# Case study: a nanobody against an Arf family GTPase

The target is a eukaryotic Arf family GTPase: MGQAFSFGNIFSKLWGTNKEIRILILGLDGAGKTTILYRLQMGEVVTTKPTIGFNVETLKYKNITLNIWDLGGQTSIRPYWRCYYSNTSAVIFVVDSTDKDRIDTACKELHQMLKEEELQDSALLVFANKQDQPGAMTAAEVSQALSLTDLKDRSWSIVASSAIKGEGLTEGLDWLMDVIKDEQL

The starting nanobody, numbered sequentially rather than by an antibody scheme: QVQLQESGGGLVMTGGSLRLSCAVSGRSISRFDVAWFRQAPGKEREFVSGMRSRDGSTYSADSVKDRFTISRDKTKNTVYLQMNSLKPEDTAVYYCAAVGISPFYSIDNPDDYSYWGQGTQVTVSS

Predicted complex (target, then binder):
């Protein structure tokens, strides 16, 4: 099949645990979440509309569930997000590294979400995405703009990535799987 | 919330051994990188030994490298420091510390740690 290997195979580290693993893939619209989803090649994506203006893409494969949606939007839909927070093992936060105009918005959305009680024990992986494009902020610049070093109570990492080129995804996901696997879920 | 409680300190003769314990409550020790630091009177807090939870790697200051061993017991949610061949210069208050797992924190930098115990006194007499 297309690539030399599927990036979704990284999740195989967790397949034998018999524990449900729930991961959220979040970020502002246009950050590259859909491209990352396609690169994972872990099965079929199902779209759900819990209410008008809120679309969730779900990918289930074995004991892994990925739920993907855009942060931001109307405040009226945000209470519906909480239906997906329960028992979340990790959040993957995808940032368009070229979108300097909205990085502060991304920071506010991220930290507001991380205050949710149901997400307090989740690990955080940030993809500083679109590194293939000119003018992209470095991972260090994105980390500073998102105030990631303030997250000392949480496992977190940031990786520079280009979902279009498939770069950086393995590095980030390897770290995340190691963190999730080590814990008695 | 997360609390760290050290124990096992005391008075010991040169050449002796002690094992320090750090009981962690409120959250699994698997969610942290952990370390021991120490502070002698009039000196700054210095790194002793630390462990990365991602892969279990351990790190020790050169002054204790072949004498002290950090370990953990996930069942008891406890971090240990085995101290062998103790010397008078090891006399200090020993502190247990923890921080969320991240490759962007330095294992040996006390400013990177979020949680600290109250400390336990180790005194090595001649």
């Amino acid at each position: 099949m297309g690539q030399a290997f599927s990036f979704g195979n990284i999740f195989s580290k967790l397949w034998g645990t018999n524990k449900e693993i729930r991961i959220l893939i979040l970020g502002l619209d246009g950050a590259g979440k859909t491209t990352i989803l396609y690169r994972l090649q872990m099965g079929e994506v199902v779209t759900t509309k819990p209410t008008i203006g809120f679309n969730v893409e779900t990918l289930k494969y074995k004991n892994i569930t990925l739920n993907i949606w855009d942060l931001g939007g109307q405040t009226s839909i945000r209470p519906y997000w909480r239906c997906y927070y329960s028992n979340t093992s990790a959040v993957i936060f995808v940032v368009d590294s070229t979108d300097k105009d909205r990085i502060d918005t991304a920071c506010k959305e991220l930290h507001q979400m991380l205050k949710e009680e149901e997400l307090q024990d989740s690990a955080l992986l940030v993809f500083a995405n679109k590194q293939d494009q000119p003018g992209a902020m470095t991972a260090a610049e994105v980390s500073q703009a998102l105030s990631l070093t303030d997250l000392k109570d949480r496992s977190w990492s940031i990786v520079a990535s280009s979902a279009i080129k498939g770069e950086g995804l393995t590095e980030g996901l390897d770290w995340l799987m190691d963190v999730i696997k080590d814990e008695q879920l | 919330q997360v609390q760290l409680q050290e124990s096992g300190g005391g008075l010991v003769m040169t050449g002796g051994s002690l094992r320090l314990s750090c009981a962690v409550s409120g959250r699994s020790i698997s969610r942290f990188d952990v370390a021991w630091f120490r502070q002698a009177p009039g000196k700054e807090r210095e790194f002793v030994s630390g462990m990365r939870s991602r892969d279990g790697s351990t790190y020790s200051a050169d002054s204790v490298k072949d004498r002290f061993t950090i370990s953990r017991d996930k069942t008891k949610n406890t971090v240990y420091l085995q101290m062998n061949s103790l010397k008078p210069e090891d006399t200090a208050v020993y502190y247990c510390a923890a921080v969320g797992i991240s490759p962007f924190y330095s294992i040996d930098n006390p400013d990177d740690y979020s949680y600290w115990g109250q400390g336990t006194q180790v005194t090595v007499s001649s």

All structures and binding effects described here are model predictions, not experimental findings.

## Step 1: isoleucine 101 to proline, phenylalanine 104 to histidine

This pair of mutations in the binder's CDR3 loop scores far below the starting design. Pro101 keeps the backbone hydrogen bond with target Trp156 but, having no amide hydrogen, loses the one to Ser155. His104, like phenylalanine, lies against target Trp156, Ser157 and Ile158, and adds hydrogen bonds to the last two.

However, the nanobody shifts, losing contacts that include the salt bridge from its Lys74 to target Asp182. The new hydrogen bonds apparently cannot offset that disturbance. The starting design remains the parent sequence.

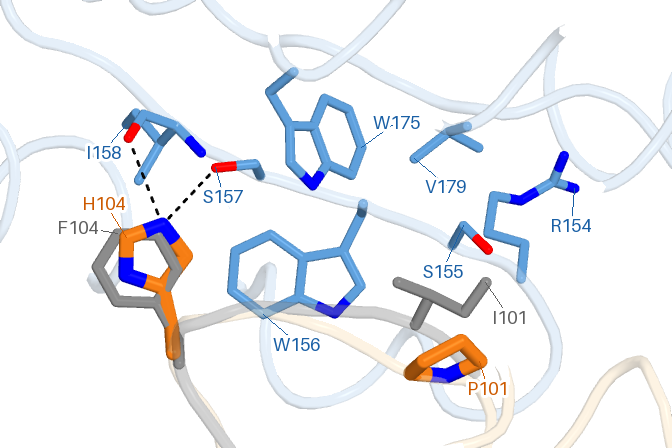
The Pro101 and His104 mutations beside target Ser155 to Ile158, with old side chains gray, new ones orange and target residues blue. Dashes in these pictures mark polar contacts in a single prediction; the description keeps to bonds found in a majority of the models.

## Step 2: serine 102 to glycine, phenylalanine 104 to tryptophan

The variant is a much poorer predicted binder, and the model cannot place it reliably. In the parent sequence, Ser102 hydrogen-bonds to the backbone of target Trp156, and Phe104 rests on the same strand. Glycine may loosen the loop, or tryptophan may crowd the strand.

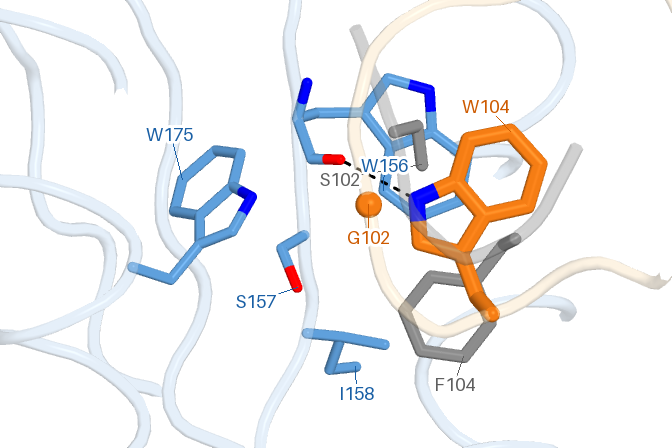
The Gly102 and Trp104 mutations near target Trp156, Ser157 and Ile158.

## Step 3: arginine 31 to leucine, isoleucine 101 to alanine

The modelled interaction gets stronger, and both mutations enter the parent sequence. In CDR1, Leu31 gives up arginine's salt bridge with target Glu183 and its hydrogen bond to the Asp121 backbone. It still lies against both residues, while its own backbone now bonds to target Ser155.

Ala101 loses its hydrogen bond to Ser155 but keeps the backbone pairing with target Trp156, which needs no large side chain. Proline lost the same bond, so that loss alone is unlikely to explain step 1. Elsewhere, binder Arg27, Phe32 and Ser53 gain contacts with target Gln120, Asp153 and Asp182, respectively. Neither mutation can be credited separately.

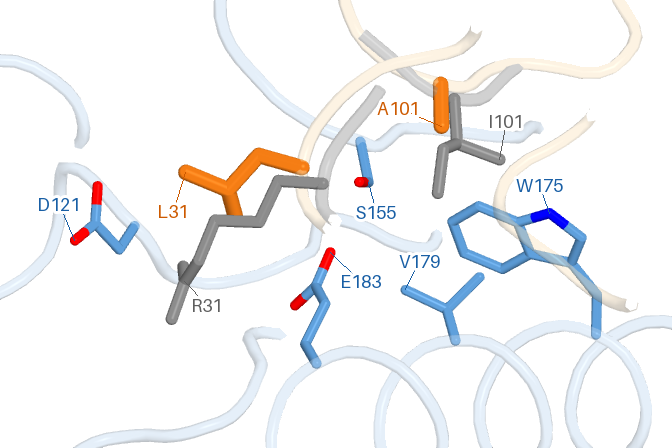
The Leu31 and Ala101 mutations with target Asp121, Ser155 and Glu183.

## Step 4: phenylalanine 32 to leucine, glycine 100 to proline

This design ranks far lower, with no dependable binding geometry. Binder Phe32 previously leans on target Asp153, and Gly100 pairs backbone to backbone with target Lys152. Proline restricts backbone angles and may be incompatible with that pairing, although the smaller residue at 32 could also contribute.

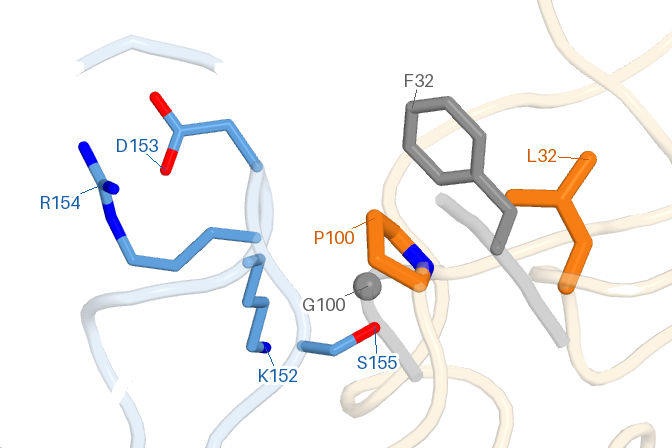
The Leu32 and Pro100 mutations beside target Lys152 to Ser155.

## Step 5: leucine 31 to alanine, phenylalanine 32 to valine

Shortening both side chains gives a far poorer predicted binder whose position is uncertain. In the parent sequence, Leu31 covers target Asp121 and Glu183, and Phe32 meets Asp153. The smaller replacements may leave CDR1 too little surface to seat itself.

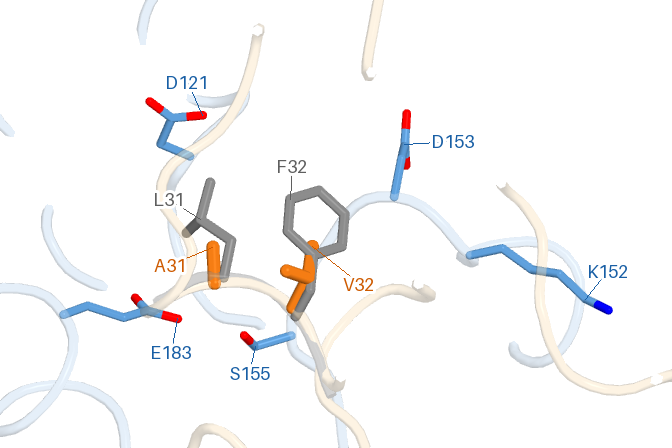
The Ala31 and Val32 mutations, laid onto the parent's pose, near target Asp121, Asp153 and Glu183.

## Step 6: serine 30 to aspartate, tyrosine 105 to leucine

The modelled interface deteriorates sharply, and no reliable pose emerges. Binder Ser30 sits against target Glu183, so aspartate there plausibly brings charge repulsion. Leucine also lacks the hydroxyl of Tyr105, a residue that hydrogen-bonds to target Trp156 and the Thr149 backbone.

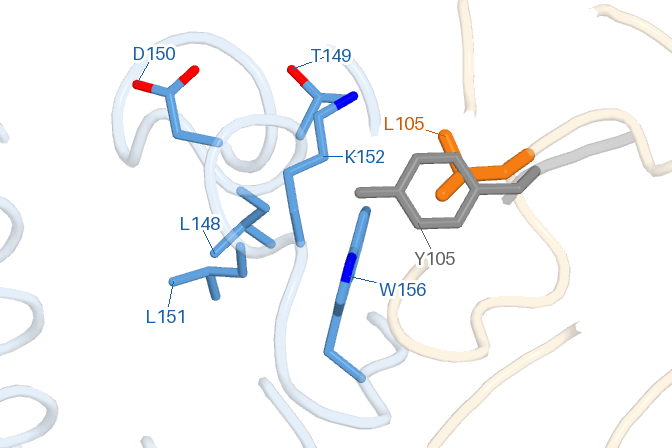
The Leu105 mutation near target Thr149, Lys152 and Trp156.

## Step 7: proline 103 to asparagine, phenylalanine 104 to methionine

These mutations score far below the parent sequence and leave the complex poorly defined. Binder Pro103 normally rests on target Ser157, while Phe104 spans Trp156 to Ile158. Exchanging two rings for flexible side chains may remove a shape that fits this strand.

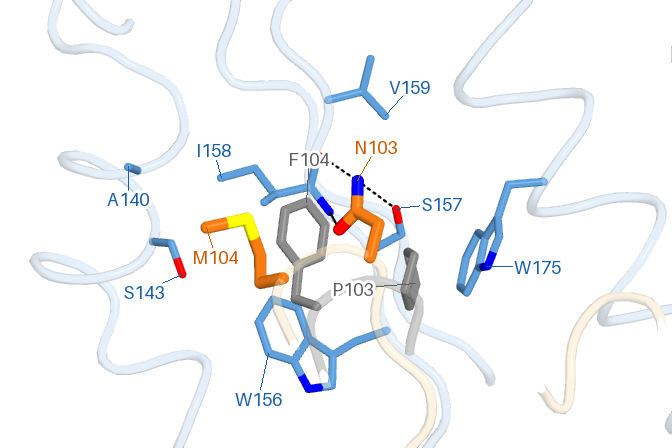
The Asn103 and Met104 mutations beside target Trp156 to Val159.

## Step 8: arginine 54 to proline, tyrosine 105 to glutamine

The variant ranks higher and becomes the parent sequence. In CDR2, Arg54 had touched target Trp175 and formed a salt bridge with Asp178. Pro54 instead fits against Asp178, Val179 and Asp182, suggesting that a compact ring suits this helical surface. Binder Ser30 gains a hydrogen bond to the Asp182 backbone, while Ser53 loses its bond to that residue.

Gln105 only grazes target Leu151, Lys152 and Trp156, so tyrosine's hydrogen bonds appear dispensable here. The new helix packing may drive the gain, but the two mutations are not tested apart.

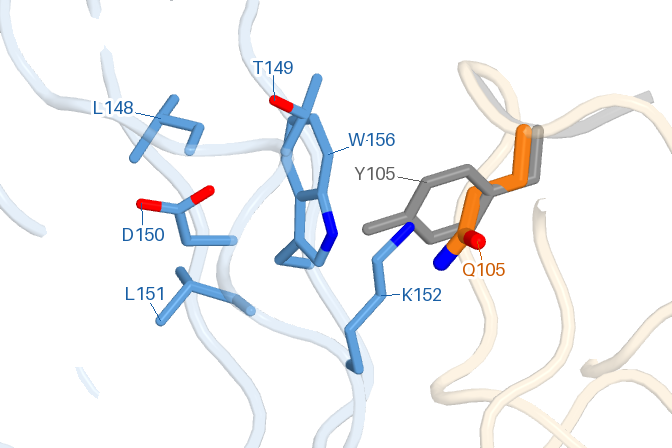
The Gln105 mutation near target Leu151, Lys152 and Trp156.

## Step 9: serine 53 to glycine, aspartate 112 to threonine

The modelled interaction gets much weaker. Before and after, binder positions 53 and 112 make only marginal contact with target Asp182 and Lys152, respectively, so their own contacts explain little. Binder Ser30 gains a hydrogen bond to Asp182, but Pro54 loses its packing against Asp178 and Asp182. A neighboring glycine may let the proline drift from the helix.

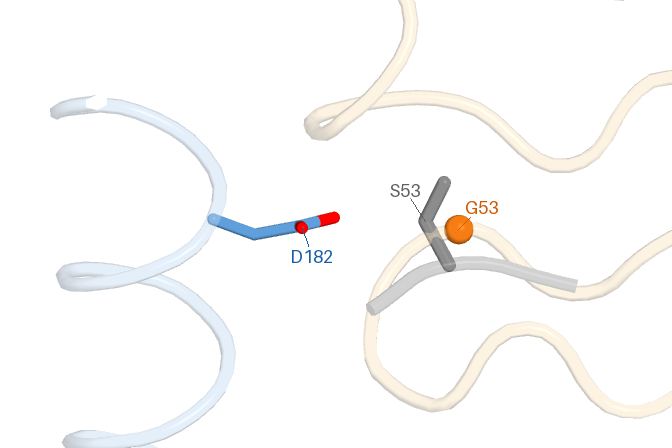
The Gly53 mutation beside target Asp182.

## Step 10: proline 54 to lysine, proline 103 to phenylalanine

Replacing both prolines drops the design far below the parent sequence, without a trustworthy pose. Binder Pro54 had contacted the target helix, and Pro103 target Ser157. Larger residues may fit poorly at either site, and both loops probably lose stiffness.

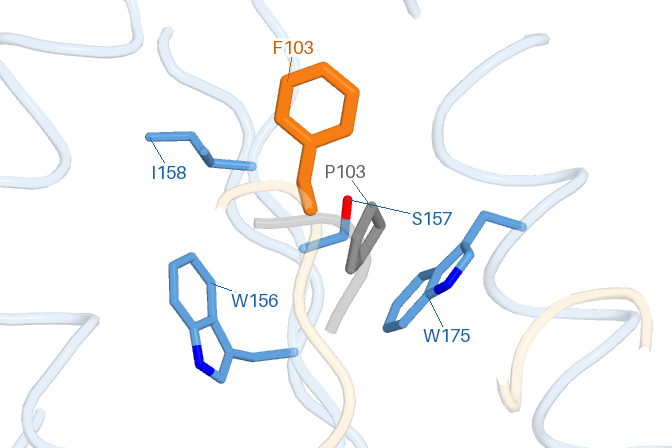
The Phe103 mutation near target Ser157 and Trp175.

## Step 11: arginine 27 to histidine, phenylalanine 32 to tyrosine

The result is a poorer predicted binder. Arg27 forms a salt bridge with target Asp121 and hydrogen bonds to the backbones of Gln120 and Asp153, whereas the shorter, mostly neutral histidine merely rests against Asp153. Binder Tyr32 gains packing and a hydrogen bond with Asp153, which phenylalanine now hardly reaches. This seems insufficient to replace the arginine's network.

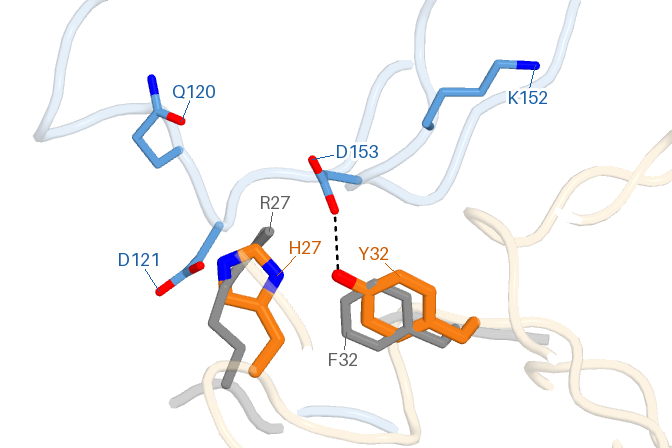
The His27 and Tyr32 mutations with target Gln120, Asp121 and Asp153.

## Step 12: leucine 31 to tyrosine, phenylalanine 104 to isoleucine

This combination ranks lower. Tyr31 retains leucine's contacts with target Asp121 and Glu183 but loses the backbone hydrogen bond to Ser155. Ile104 reaches target Trp156 and Ile158 but misses Ser157. Despite added packing elsewhere in CDR3, the binder's framework loses two links to target Asp182: the Arg72 salt bridge and a hydrogen bond from Lys74. These losses may outweigh the gains.

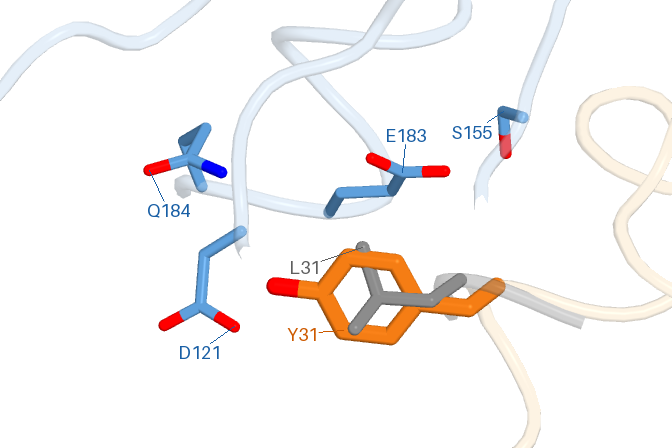
The Tyr31 mutation among target Asp121, Ser155 and Glu183.

## Step 13: arginine 27 to leucine, glycine 100 to serine

Predicted binding is far weaker, and the nanobody's placement is unresolved. Leucine cannot reproduce the salt bridge from Arg27 to target Asp121, or its side-chain hydrogen bonds. Serine adds a side chain where Gly100 pairs with the backbone of target Lys152, possibly crowding that approach.

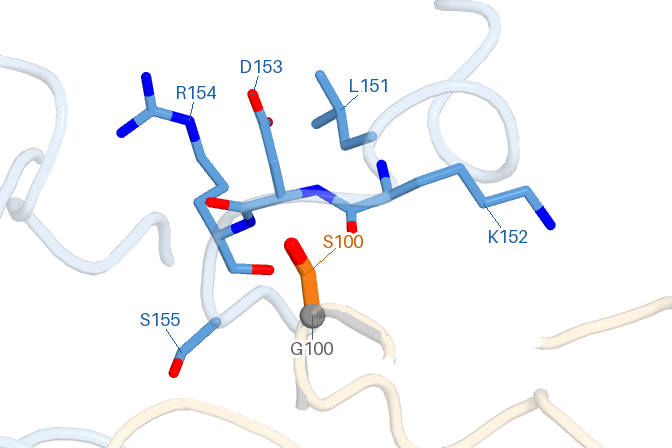
The Ser100 mutation, laid onto the parent's pose, beside target Leu151 to Ser155.

## Step 14: leucine 31 to phenylalanine, serine 102 to arginine

With both side chains enlarged, the design scores far below the parent sequence and yields no convincing complex. Binder Leu31 lies against target Asp121 and Glu183, and Ser102 against Trp156. Either site may lack room for the extra bulk.

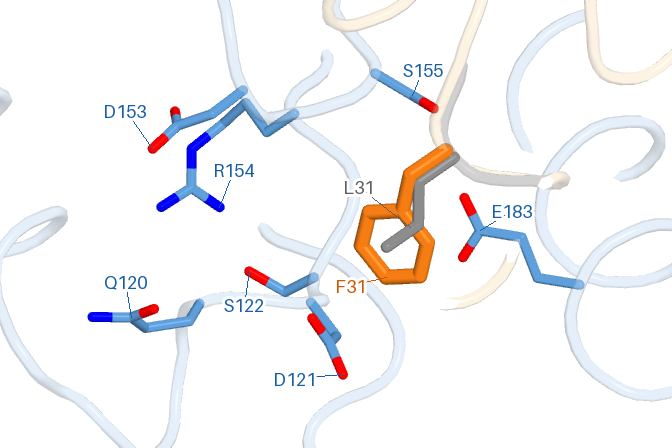
The Phe31 mutation, laid onto the parent's pose, near target Asp121, Ser155 and Glu183.

## Step 15: valine 99 to isoleucine, serine 102 to asparagine

The variant ranks about level with the parent sequence, which is retained. Ile99 contacts target Lys152 as valine does, and binder Ser114 regains contact there. Asn102 stays against target Trp156 without serine's hydrogen bond, suggesting that this bond is dispensable or its loss compensated.

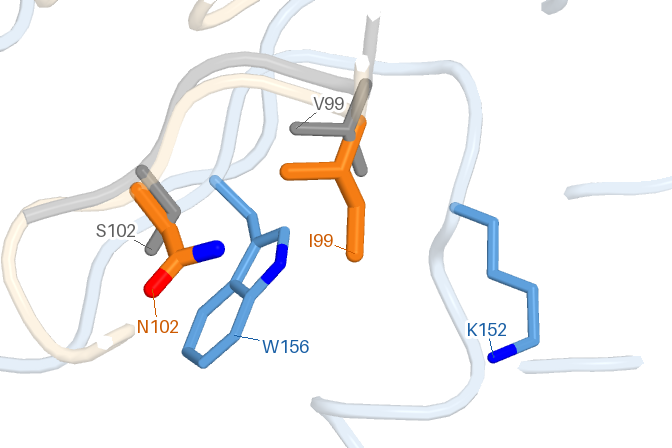
The Ile99 and Asn102 mutations with target Lys152 and Trp156.

## The resulting design and what the target favors

The best design comes from step 8 and ranks far above the start, with a confidently predicted interface. It carries arginine 31 to leucine, arginine 54 to proline, isoleucine 101 to alanine and tyrosine 105 to glutamine.

Its sequence: QVQLQESGGGLVMTGGSLRLSCAVSGRSISLFDVAWFRQAPGKEREFVSGMRSPDGSTYSADSVKDRFTISRDKTKNTVYLQMNSLKPEDTAVYYCAAVGASPFQSIDNPDDYSYWGQGTQVTVSS

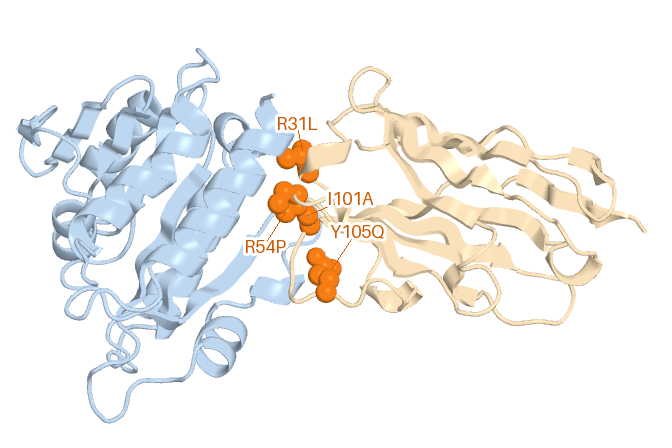
The final complex, with the target pale blue, the binder pale orange and the mutated side chains as orange spheres.

Because all mutations come in pairs, preferences at single positions remain inferences. The predictions favor a CDR3 that follows target residues 152 to 158, with backbone hydrogen bonds from Gly100 and Ala101, a modest polar residue at 102, and the rings of Pro103 and Phe104 against the strand. Position 105 need not be aromatic.

On the target's acidic surface, they favor positive charge at particular sites: binder Arg27 facing Asp121, and framework Arg72 and Lys74 facing Asp182. At binder positions 31 and 54, the higher-ranking designs trade salt bridges for packing by a medium-sized leucine and a compact proline.

The predictions argue against an acid at binder position 30, very small or aromatic residues at 31, smaller residues at 32, glycine at 53 or 102, proline at 101, and replacing Arg27, Gly100, Pro103 or Phe104.